A tryptophan projecting from a helix is the landmark of this site on ADP-ribosylation/crystallin J1, a bacterial protein, with neighboring loops supplying the rest of the surface. The binder was a nanobody (VHH). All structures and binding effects described here were computed, and none was checked by experiment.

Target sequence: METTRLYRPVGLKEMELIAETGYTEFPPRLDWQPIFYPVTNQQYAEQIAFEWNTVDEFSGFIGIVTAFEVKTAFLEKYEVQNVGDKSHNELWVPSEDLMEFNSNIYNGIELVNVFFTARSFISSNVELKHKLDSFRK

Starting nanobody: DVQLQESGGGLVQAGGSLRLSCAASGSISSANSMGWWRQAPGKEREFVARIFNSTLNFLADSVKGRFTISIDSAENTLALQMNRLKPEDTAVYYCFADGRNLYWGQGTQVTVSS

Modelled complex:
Amino acid sequence: METTRLYRPVGLKEMELIAETGYTEFPPRLDWQPIFYPVTNQQYAEQIAFEWNTVDEFSGFIGIVTAFEVKTAFLEKYEVQNVGDKSHNELWVPSEDLMEFNSNIYNGIELVNVFFTARSFISSNVELKHKLDSFRK
Amino acid sequence: DVQLQESGGGLVQAGGSLRLSCAASGSISSANSMGWWRQAPGKEREFVARIFNSTLNFLADSVKGRFTISIDSAENTLALQMNRLKPEDTAVYYCFADGRNLYWGQGTQVTVSS
Repeated sequence: METTRLYRPVGLKEMELIAETGYTEFPPRLDWQPIFYPVTNQQYAEQIAFEWNTVDEFSGFIGIVTAFEVKTAFLEKYEVQNVGDKSHNELWVPSEDLMEFNSNIYNGIELVNVFFTARSFISSNVELKHKLDSFRK
Repeated sequence: DVQLQESGGGLVQAGGSLRLSCAASGSISSANSMGWWRQAPGKEREFVARIFNSTLNFLADSVKGRFTISIDSAENTLALQMNRLKPEDTAVYYCFADGRNLYWGQGTQVTVSS
């Protein structure tokens, strides 16, 4: 089975929802979020997490970079969208596709980096808090 | 609902400048992303510039150093300042916003003569 590795920067609220699924699914999009935006490289996700999520109160002033594998054949229906320099590649997944997208994720959703600030919220999910703290220097 | 209306397109000589504006008819304060795409005749639509959550600016490599994207939330407008224009910049330029829905403008023609 061929899979493609994708990344997504998330805030604390989204990460808590992911944890509640046993790290297997991204949560449904909010009404004002018609597109789910996975990105194709870790550096782009880290840029967003570091530059945006850490200053965003809704994110809890914390940037969390997730990584996951998706069946490559499923991804063929989405074009890669370049929205910057050569590294700024993402997919535009309609929110109505997200349930099917989640069913094509292999081996769950992994945390690969975390950017903390002095303002970062602390999760009440003890297991997730431990995972996040493991990225502190 | 947000409606987007572009303005500022036209004919300009190579090396010249244009400023495109995109007026929004509803609130854009909650938009996840706003930007500009363009489409030349016989070509696929291509990315030009993007403001992500009103803070992060992204520009296509072909326009870096020449184009500047900005937003005026008080006026509900998105702007694209285009300097040192080249014939390769000739296209219809579309304003885009990702808010409660995906919103596209009607497009404005930019023609750069050599």

Numbering runs sequentially along each chain, without an antibody scheme. Initially, the binder's CDR2 lay against the target helix carrying Tyr44, Ile48 and Trp52, its CDR1 and CDR3 met the loop around target Pro34, and framework Phe47 covered target Asn82 to Gly84. Every substitution was made in the binder and compared with the baseline, meaning the best design so far.

Design 1 combined p.Phe52Trp, p.Phe58Gly and p.Leu59Ala in CDR2 and was computed to be strongly unfavorable. No reliable pose emerged. Binder Phe52 had rested on target Ile48 and Trp52, and binder Phe58 on target Tyr44 and His88, while binder Leu59 only grazed the surface. Enlarging one ring while deleting the other plausibly spoiled the fit, and the starting sequence remained the baseline.

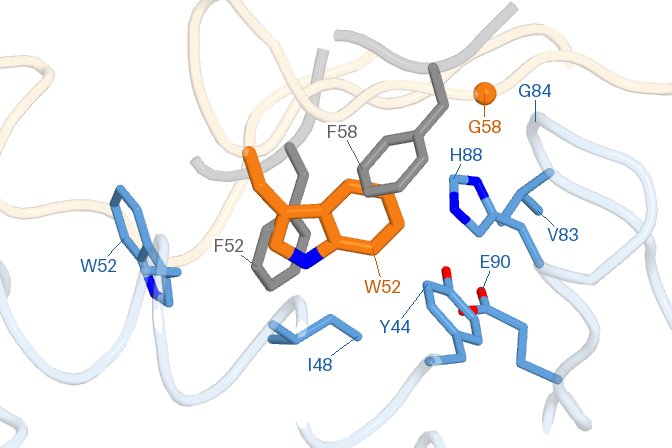
Substitutions p.Phe58Gly and p.Phe52Trp near target Tyr44, Ile48, Trp52 and His88, with old side chains gray, new ones orange and target residues blue. The close-ups each come from a single predicted structure, whose polar contacts are dashed; only those that persist from model to model count as bonds in the text.

Design 2, with p.Ser33Asn in CDR1 and p.Gly99Gln in CDR3, was computed to be favorable. Binder Ser33 had made no consistent contact, whereas asparagine packed against target Tyr37 and hydrogen-bonded to it. Binder Gln99 merely brushed target Pro34. The longer reach of the Asn33 amide was the likelier explanation, though it was not tested alone. Both substitutions entered the baseline.

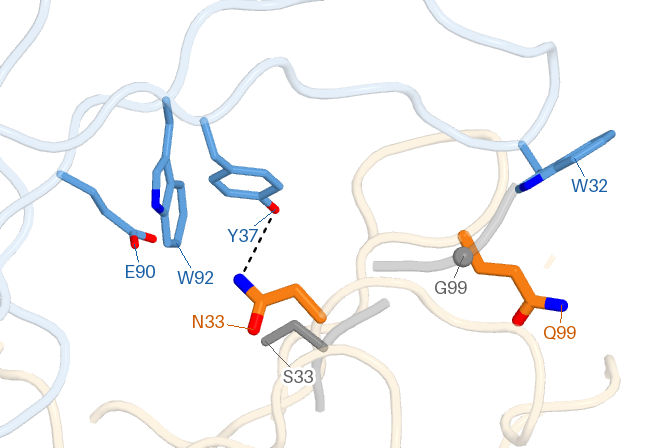
Substitutions p.Ser33Asn and p.Gly99Gln with target Trp32, Tyr37, Glu90 and Trp92.

For design 3, p.Asn32Lys, p.Phe52Tyr and p.Asn53Ile gave a heavily unfavorable computed result. The complex could not be modeled with confidence. In the baseline, binder Asn32 hydrogen-bonded to the backbone of target Trp32, and binder Phe52 and Asn53 both leaned on target Trp52. Losing that hydrogen bond, adding a hydroxyl to a greasy contact or introducing a branched side chain could each have hurt.

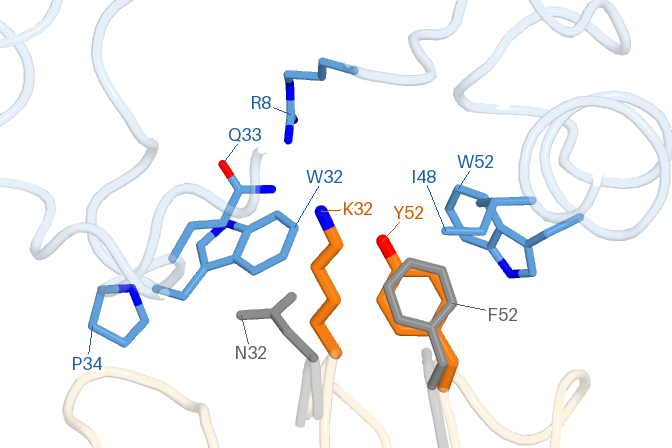
Substitutions p.Asn32Lys and p.Phe52Tyr with target Trp32, Gln33, Ile48 and Trp52.

Design 4 paired p.Asn33Thr with p.Asp98Ala and was computed to be much less favorable than the baseline. It had no dependable pose. Binder Asn33 and CDR3 Asp98 had both hydrogen-bonded to target Tyr37, with Asp98 also touching target Pro34 and Ile35. Shortening both side chains probably left that tyrosine without its partners.

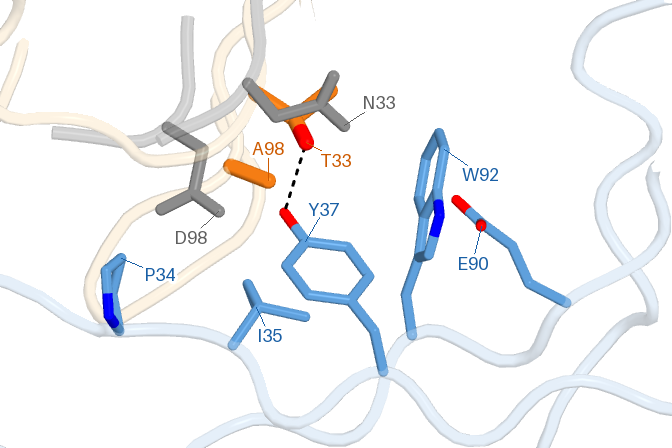
Substitutions p.Asp98Ala and p.Asn33Thr with target Pro34, Ile35 and Tyr37.

The computed effect of p.Thr55Asp, p.Phe96Gln and p.Asn101Tyr in design 5 was unfavorable. Binder Thr55 had packed on target Trp52 and binder Phe96 on target Trp92, and neither replacement kept a steady contact. Binder position 101 stayed marginal. Binder Phe58 picked up target Gln47, but binder Asn53 and Leu102 lost target Trp52 and Ile35, respectively. Aspartate and glutamine apparently offered too little nonpolar surface to the two indole rings.

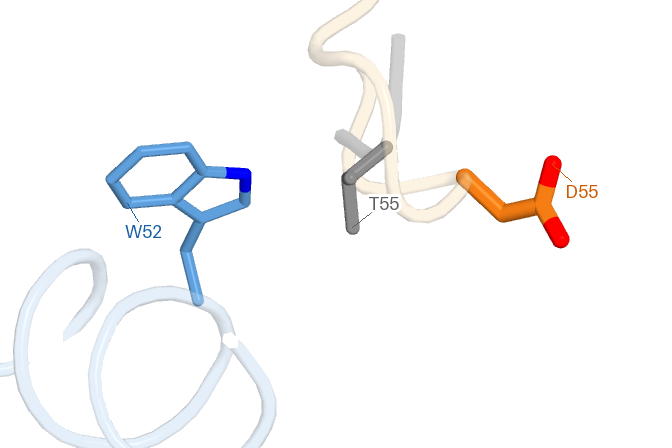
Substitution p.Thr55Asp beside target Trp52.

Design 6 carried p.Asn33Met, p.Arg50Leu and p.Asp98Lys, a set computed to be severely unfavorable. No convincing pose was found. Besides replacing both partners of target Tyr37, it removed CDR2 Arg50, which had formed a salt bridge with target Glu90, hydrogen-bonded to target Tyr44 and packed on target Val83. Leucine could supply neither polar interaction, though the blame could not be apportioned.

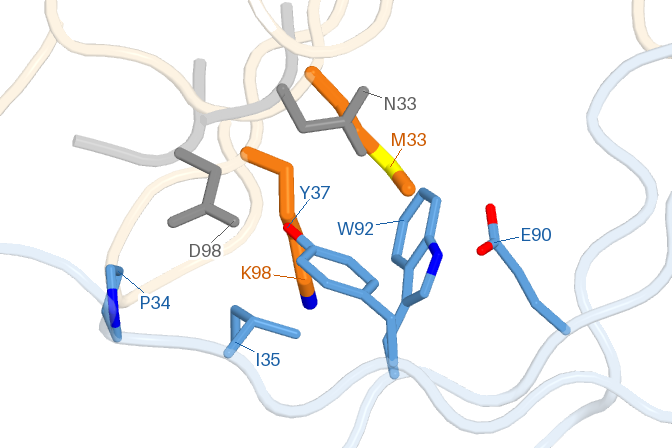
Substitutions p.Asp98Lys and p.Asn33Met with target Pro34, Tyr37, Glu90 and Trp92.

In design 7, p.Asn53Tyr and p.Gln99Leu were computed to be strongly favorable. Binder Asn53 had touched only target Trp52, but tyrosine spanned target Ile48 as well. Binder Phe52 traded target Trp52 for Tyr37, binder Leu56 gained target Ile48, and binder Leu102 left target Ile35. Since binder Leu99 made no steady contact, broader aromatic coverage of the hydrophobic helix face seemed the main cause. Both substitutions were carried forward.

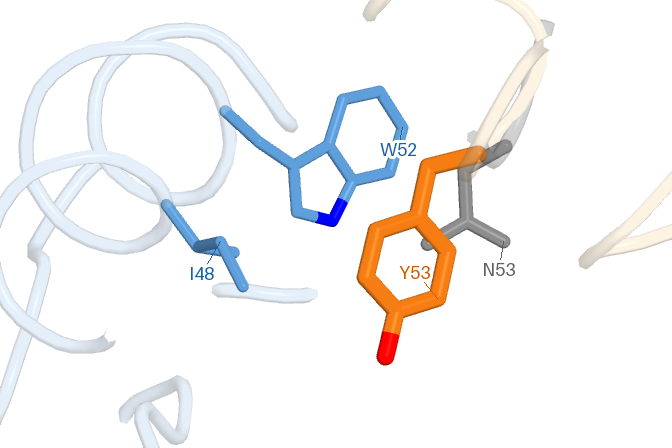
Substitution p.Asn53Tyr with target Ile48 and Trp52.

Design 8 introduced p.Asn33Gly and p.Leu56Arg, and the computed outcome was sharply unfavorable. The model settled on no trustworthy arrangement. Glycine removed the side chain that bonded to target Tyr37, while CDR2 Leu56 had been nestled against target Ile48, Glu51 and Trp52. Arginine might seem a natural partner for the glutamate, but it would also have put a charge on a largely hydrophobic patch.

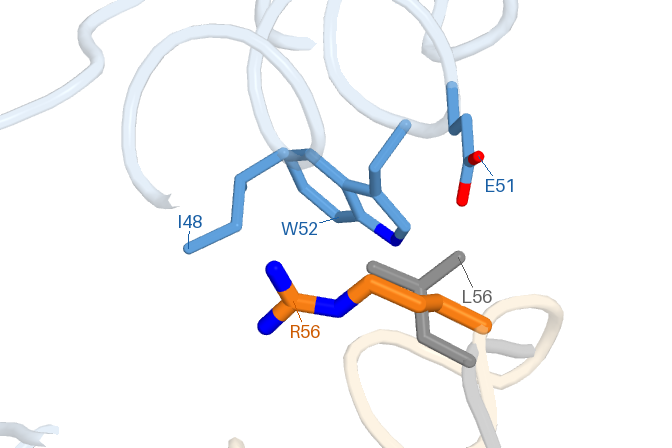
Substitution p.Leu56Arg with target Ile48, Glu51 and Trp52.

With p.Asn33Leu and p.Thr55Phe, design 9 was computed to be highly unfavorable. Its binding pose was unresolved. Leucine is close to asparagine in size but cannot reproduce its hydrogen bond to target Tyr37. A rigid phenyl ring may also have fitted poorly where binder Thr55 had met target Trp52.

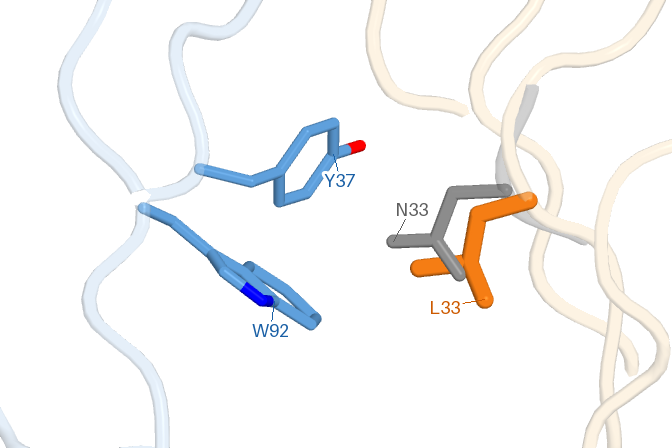
Substitution p.Asn33Leu with target Tyr37 and Trp92.

Design 10 brought together p.Arg50Gly, p.Thr55Ser and p.Arg100Ser, with a very unfavorable computed effect. Glycine gave up the salt bridge to target Glu90 and the packing on target Val83. Binder Ser55 only skimmed target Trp52, and binder position 100 remained peripheral. Binder Phe52 and Phe58 now touched target Val83, but Phe52 lost target Tyr37 and Ile48, and binder Leu56 also lost Ile48. This suggested that binder Arg50 both paired a charge and filled space that kept its neighbors in place.

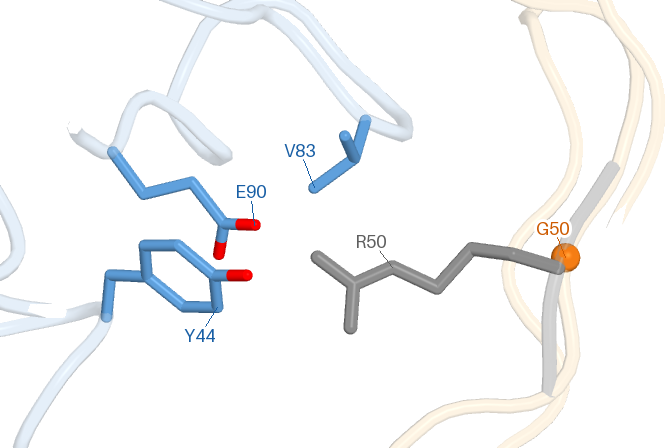
Substitution p.Arg50Gly with target Tyr44, Val83 and Glu90.

Substitutions p.Phe52Arg and p.Arg100Ser made design 11 markedly unfavorable in the calculations. Binder Arg52 kept the contact with target Tyr37 and formed a salt bridge with target Glu90, but no longer packed on target Ile48. Binder Lys64 also paired with target Asp85, while Ser100 was as marginal as the arginine it replaced. The new ion pairs apparently could not repay the lost hydrophobic packing, perhaps because burying a charge costs it its surrounding water.

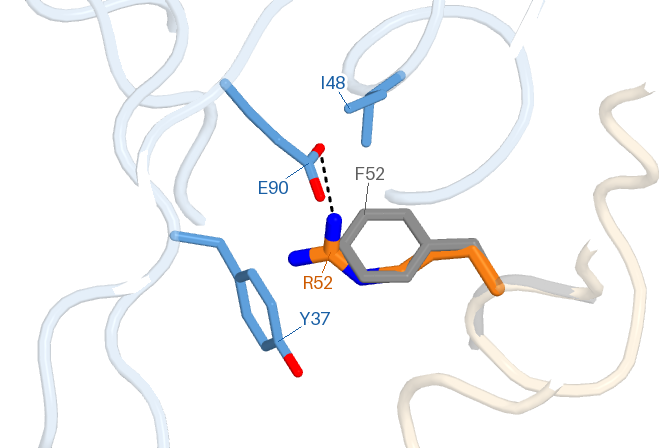
Substitution p.Phe52Arg with target Tyr37, Ile48 and Glu90.

Design 12, bearing p.Asn33Asp and p.Leu56Ile, was computed to be far less favorable than the baseline. Binder Asp33 lost the hydrogen bond to target Tyr37, and binder Ile56 kept target Glu51 but not Ile48 or Trp52. Binder Phe52 shifted from target Tyr37 to Trp52, binder Tyr53 lost target Ile48, and binder Phe96 lost target Trp92. Binder Asp61 also sat close to the like-charged target Asp85. Even these conservative swaps seemed to matter, since aspartate lacks the amide donor and isoleucine branches nearer the backbone.

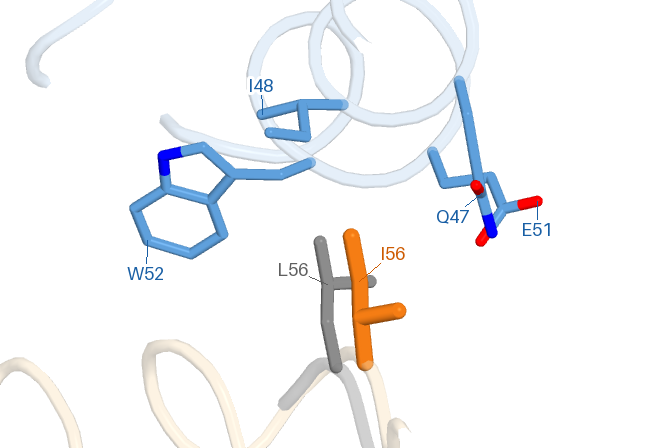
Substitution p.Leu56Ile with target Gln47, Ile48, Glu51 and Trp52.

For p.Leu59Ile and p.Leu102Arg in design 13, the computed change was strongly unfavorable. Binder position 59 still grazed target Gly84 and Asp85, and CDR3 Arg102 packed on target Trp92 as leucine had in the baseline. The contacts did not explain this result.

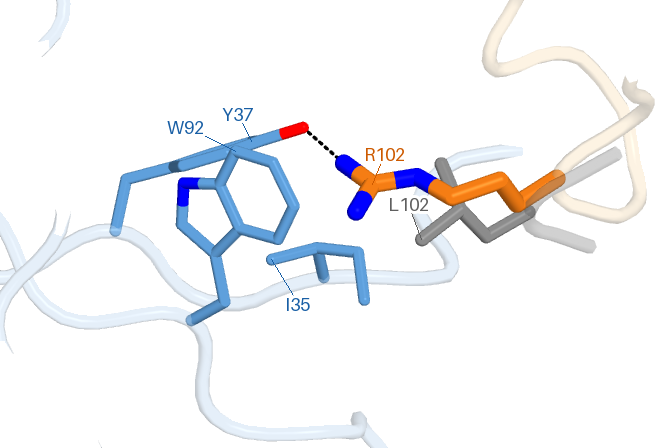
Substitution p.Leu102Arg with target Ile35, Tyr37 and Trp92.

Design 14 tried p.Tyr53Ser, p.Leu59Pro and p.Asp98Phe, which were computed to be deeply unfavorable together. Binder Ser53 lost target Ile48 and scarcely reached Trp52, while binder Pro59 stayed marginal but may have strained the backbone. Binder Phe98 packed on target Ile35 and Trp92, abandoning Pro34 and the hydrogen bond to Tyr37. Binder Leu56 and Leu102 lost target Ile48 and Trp92, respectively. New contacts, including a salt bridge from binder Arg100 to target Glu96, apparently did not compensate.

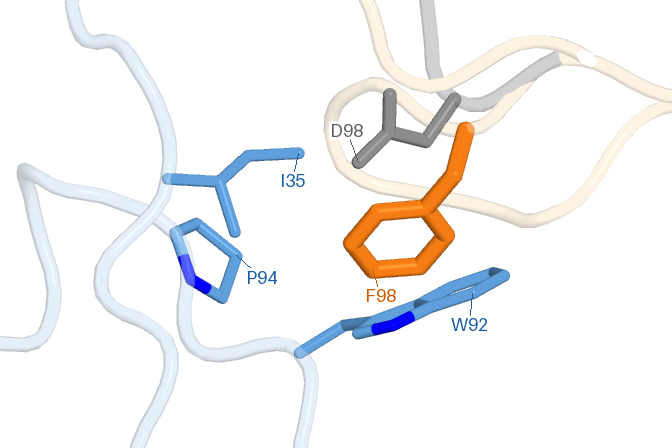
Substitution p.Asp98Phe with target Ile35, Trp92 and Pro94, the old binder overlaid on the new pose.

Design 15 combined p.Asn32Glu, p.Thr55Arg and p.Arg100Thr and was computed to be favorable. Binder Asn32 had by then only brushed target Trp32 and Gln33, whereas glutamate formed a salt bridge with target Arg29 and both packed on and hydrogen-bonded to Gln33. Binder Arg55 kept target Trp52 and added Val55, plausibly through its long, flexible aliphatic stem. Binder Thr100 remained peripheral. Either extended side chain could have contributed, and all three substitutions joined the baseline.

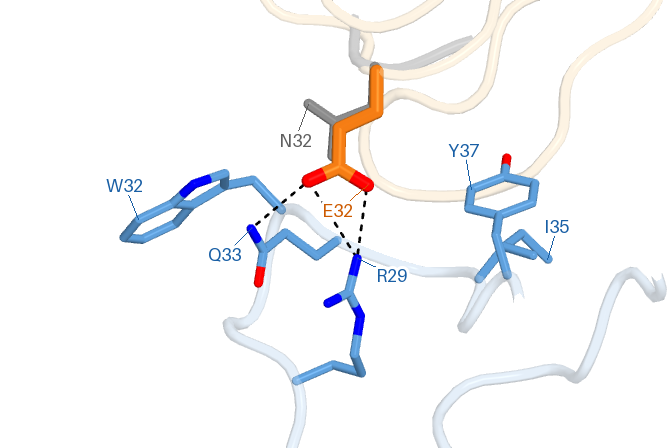
Substitution p.Asn32Glu with target Arg29, Trp32 and Gln33.

In design 16, p.Leu56His and p.Leu99Ile were computed to be unfavorable by a wide margin. Binder His56 retained target Glu51 and Trp52 but lost Ile48, while binder position 99 made only glancing contacts before and after. The flat, polar imidazole probably could not fill the space that leucine had occupied.

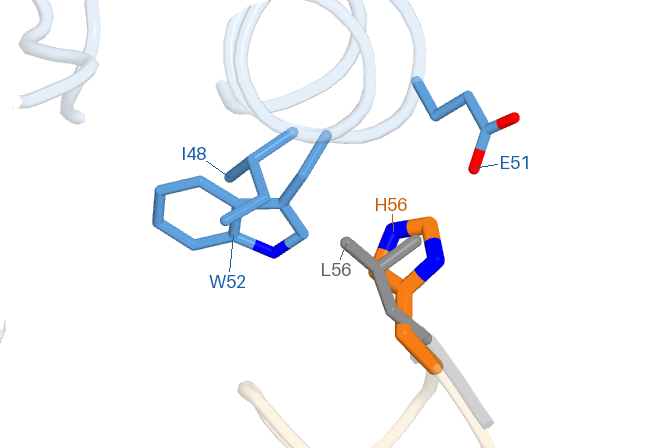
Substitution p.Leu56His with target Ile48, Glu51 and Trp52.

Design 15 was the best overall, computed to be far more favorable than the start and modeled with a confident interface. Its net substitutions were p.Asn32Glu, p.Ser33Asn, p.Asn53Tyr, p.Thr55Arg, p.Gly99Leu and p.Arg100Thr.

Final nanobody: DVQLQESGGGLVQAGGSLRLSCAASGSISSAENMGWWRQAPGKEREFVARIFYSRLNFLADSVKGRFTISIDSAENTLALQMNRLKPEDTAVYYCFADLTNLYWGQGTQVTVSS

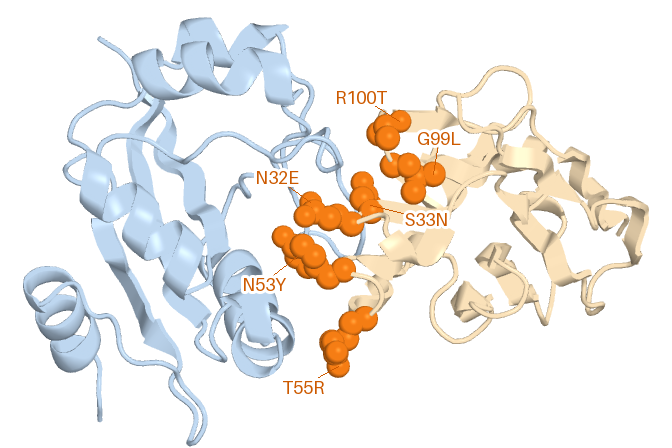
The whole final complex, with the target pale blue, the binder pale orange and side chains that differ from the start as orange spheres.

The predictions favored covering target Ile48 and Trp52 with hydrophobic and aromatic side chains, namely binder Phe52, Tyr53 and Leu56, with Arg55 reaching on to target Val55. They also favored well-matched polar partners: binder Asn33 and Asp98 for target Tyr37, binder Arg50 for target Glu90 and Tyr44, and binder Glu32 for target Arg29 and Gln33. Binder Phe47 and Phe58 supplied further packing, as did Phe96 and Leu102 on target Trp92, while binder positions 99 to 101 made little direct contact.

Because substitutions always came in groups, each preference is an inference. With that caveat, the predictions argued against charged or reshaped side chains at binder positions 52 and 56, shrinking Arg50, Tyr53 or Phe58, placing short polar groups against the target's tryptophans, and giving up either hydrogen bond to target Tyr37. New salt bridges accompanied a predicted gain only when the existing packing stayed intact.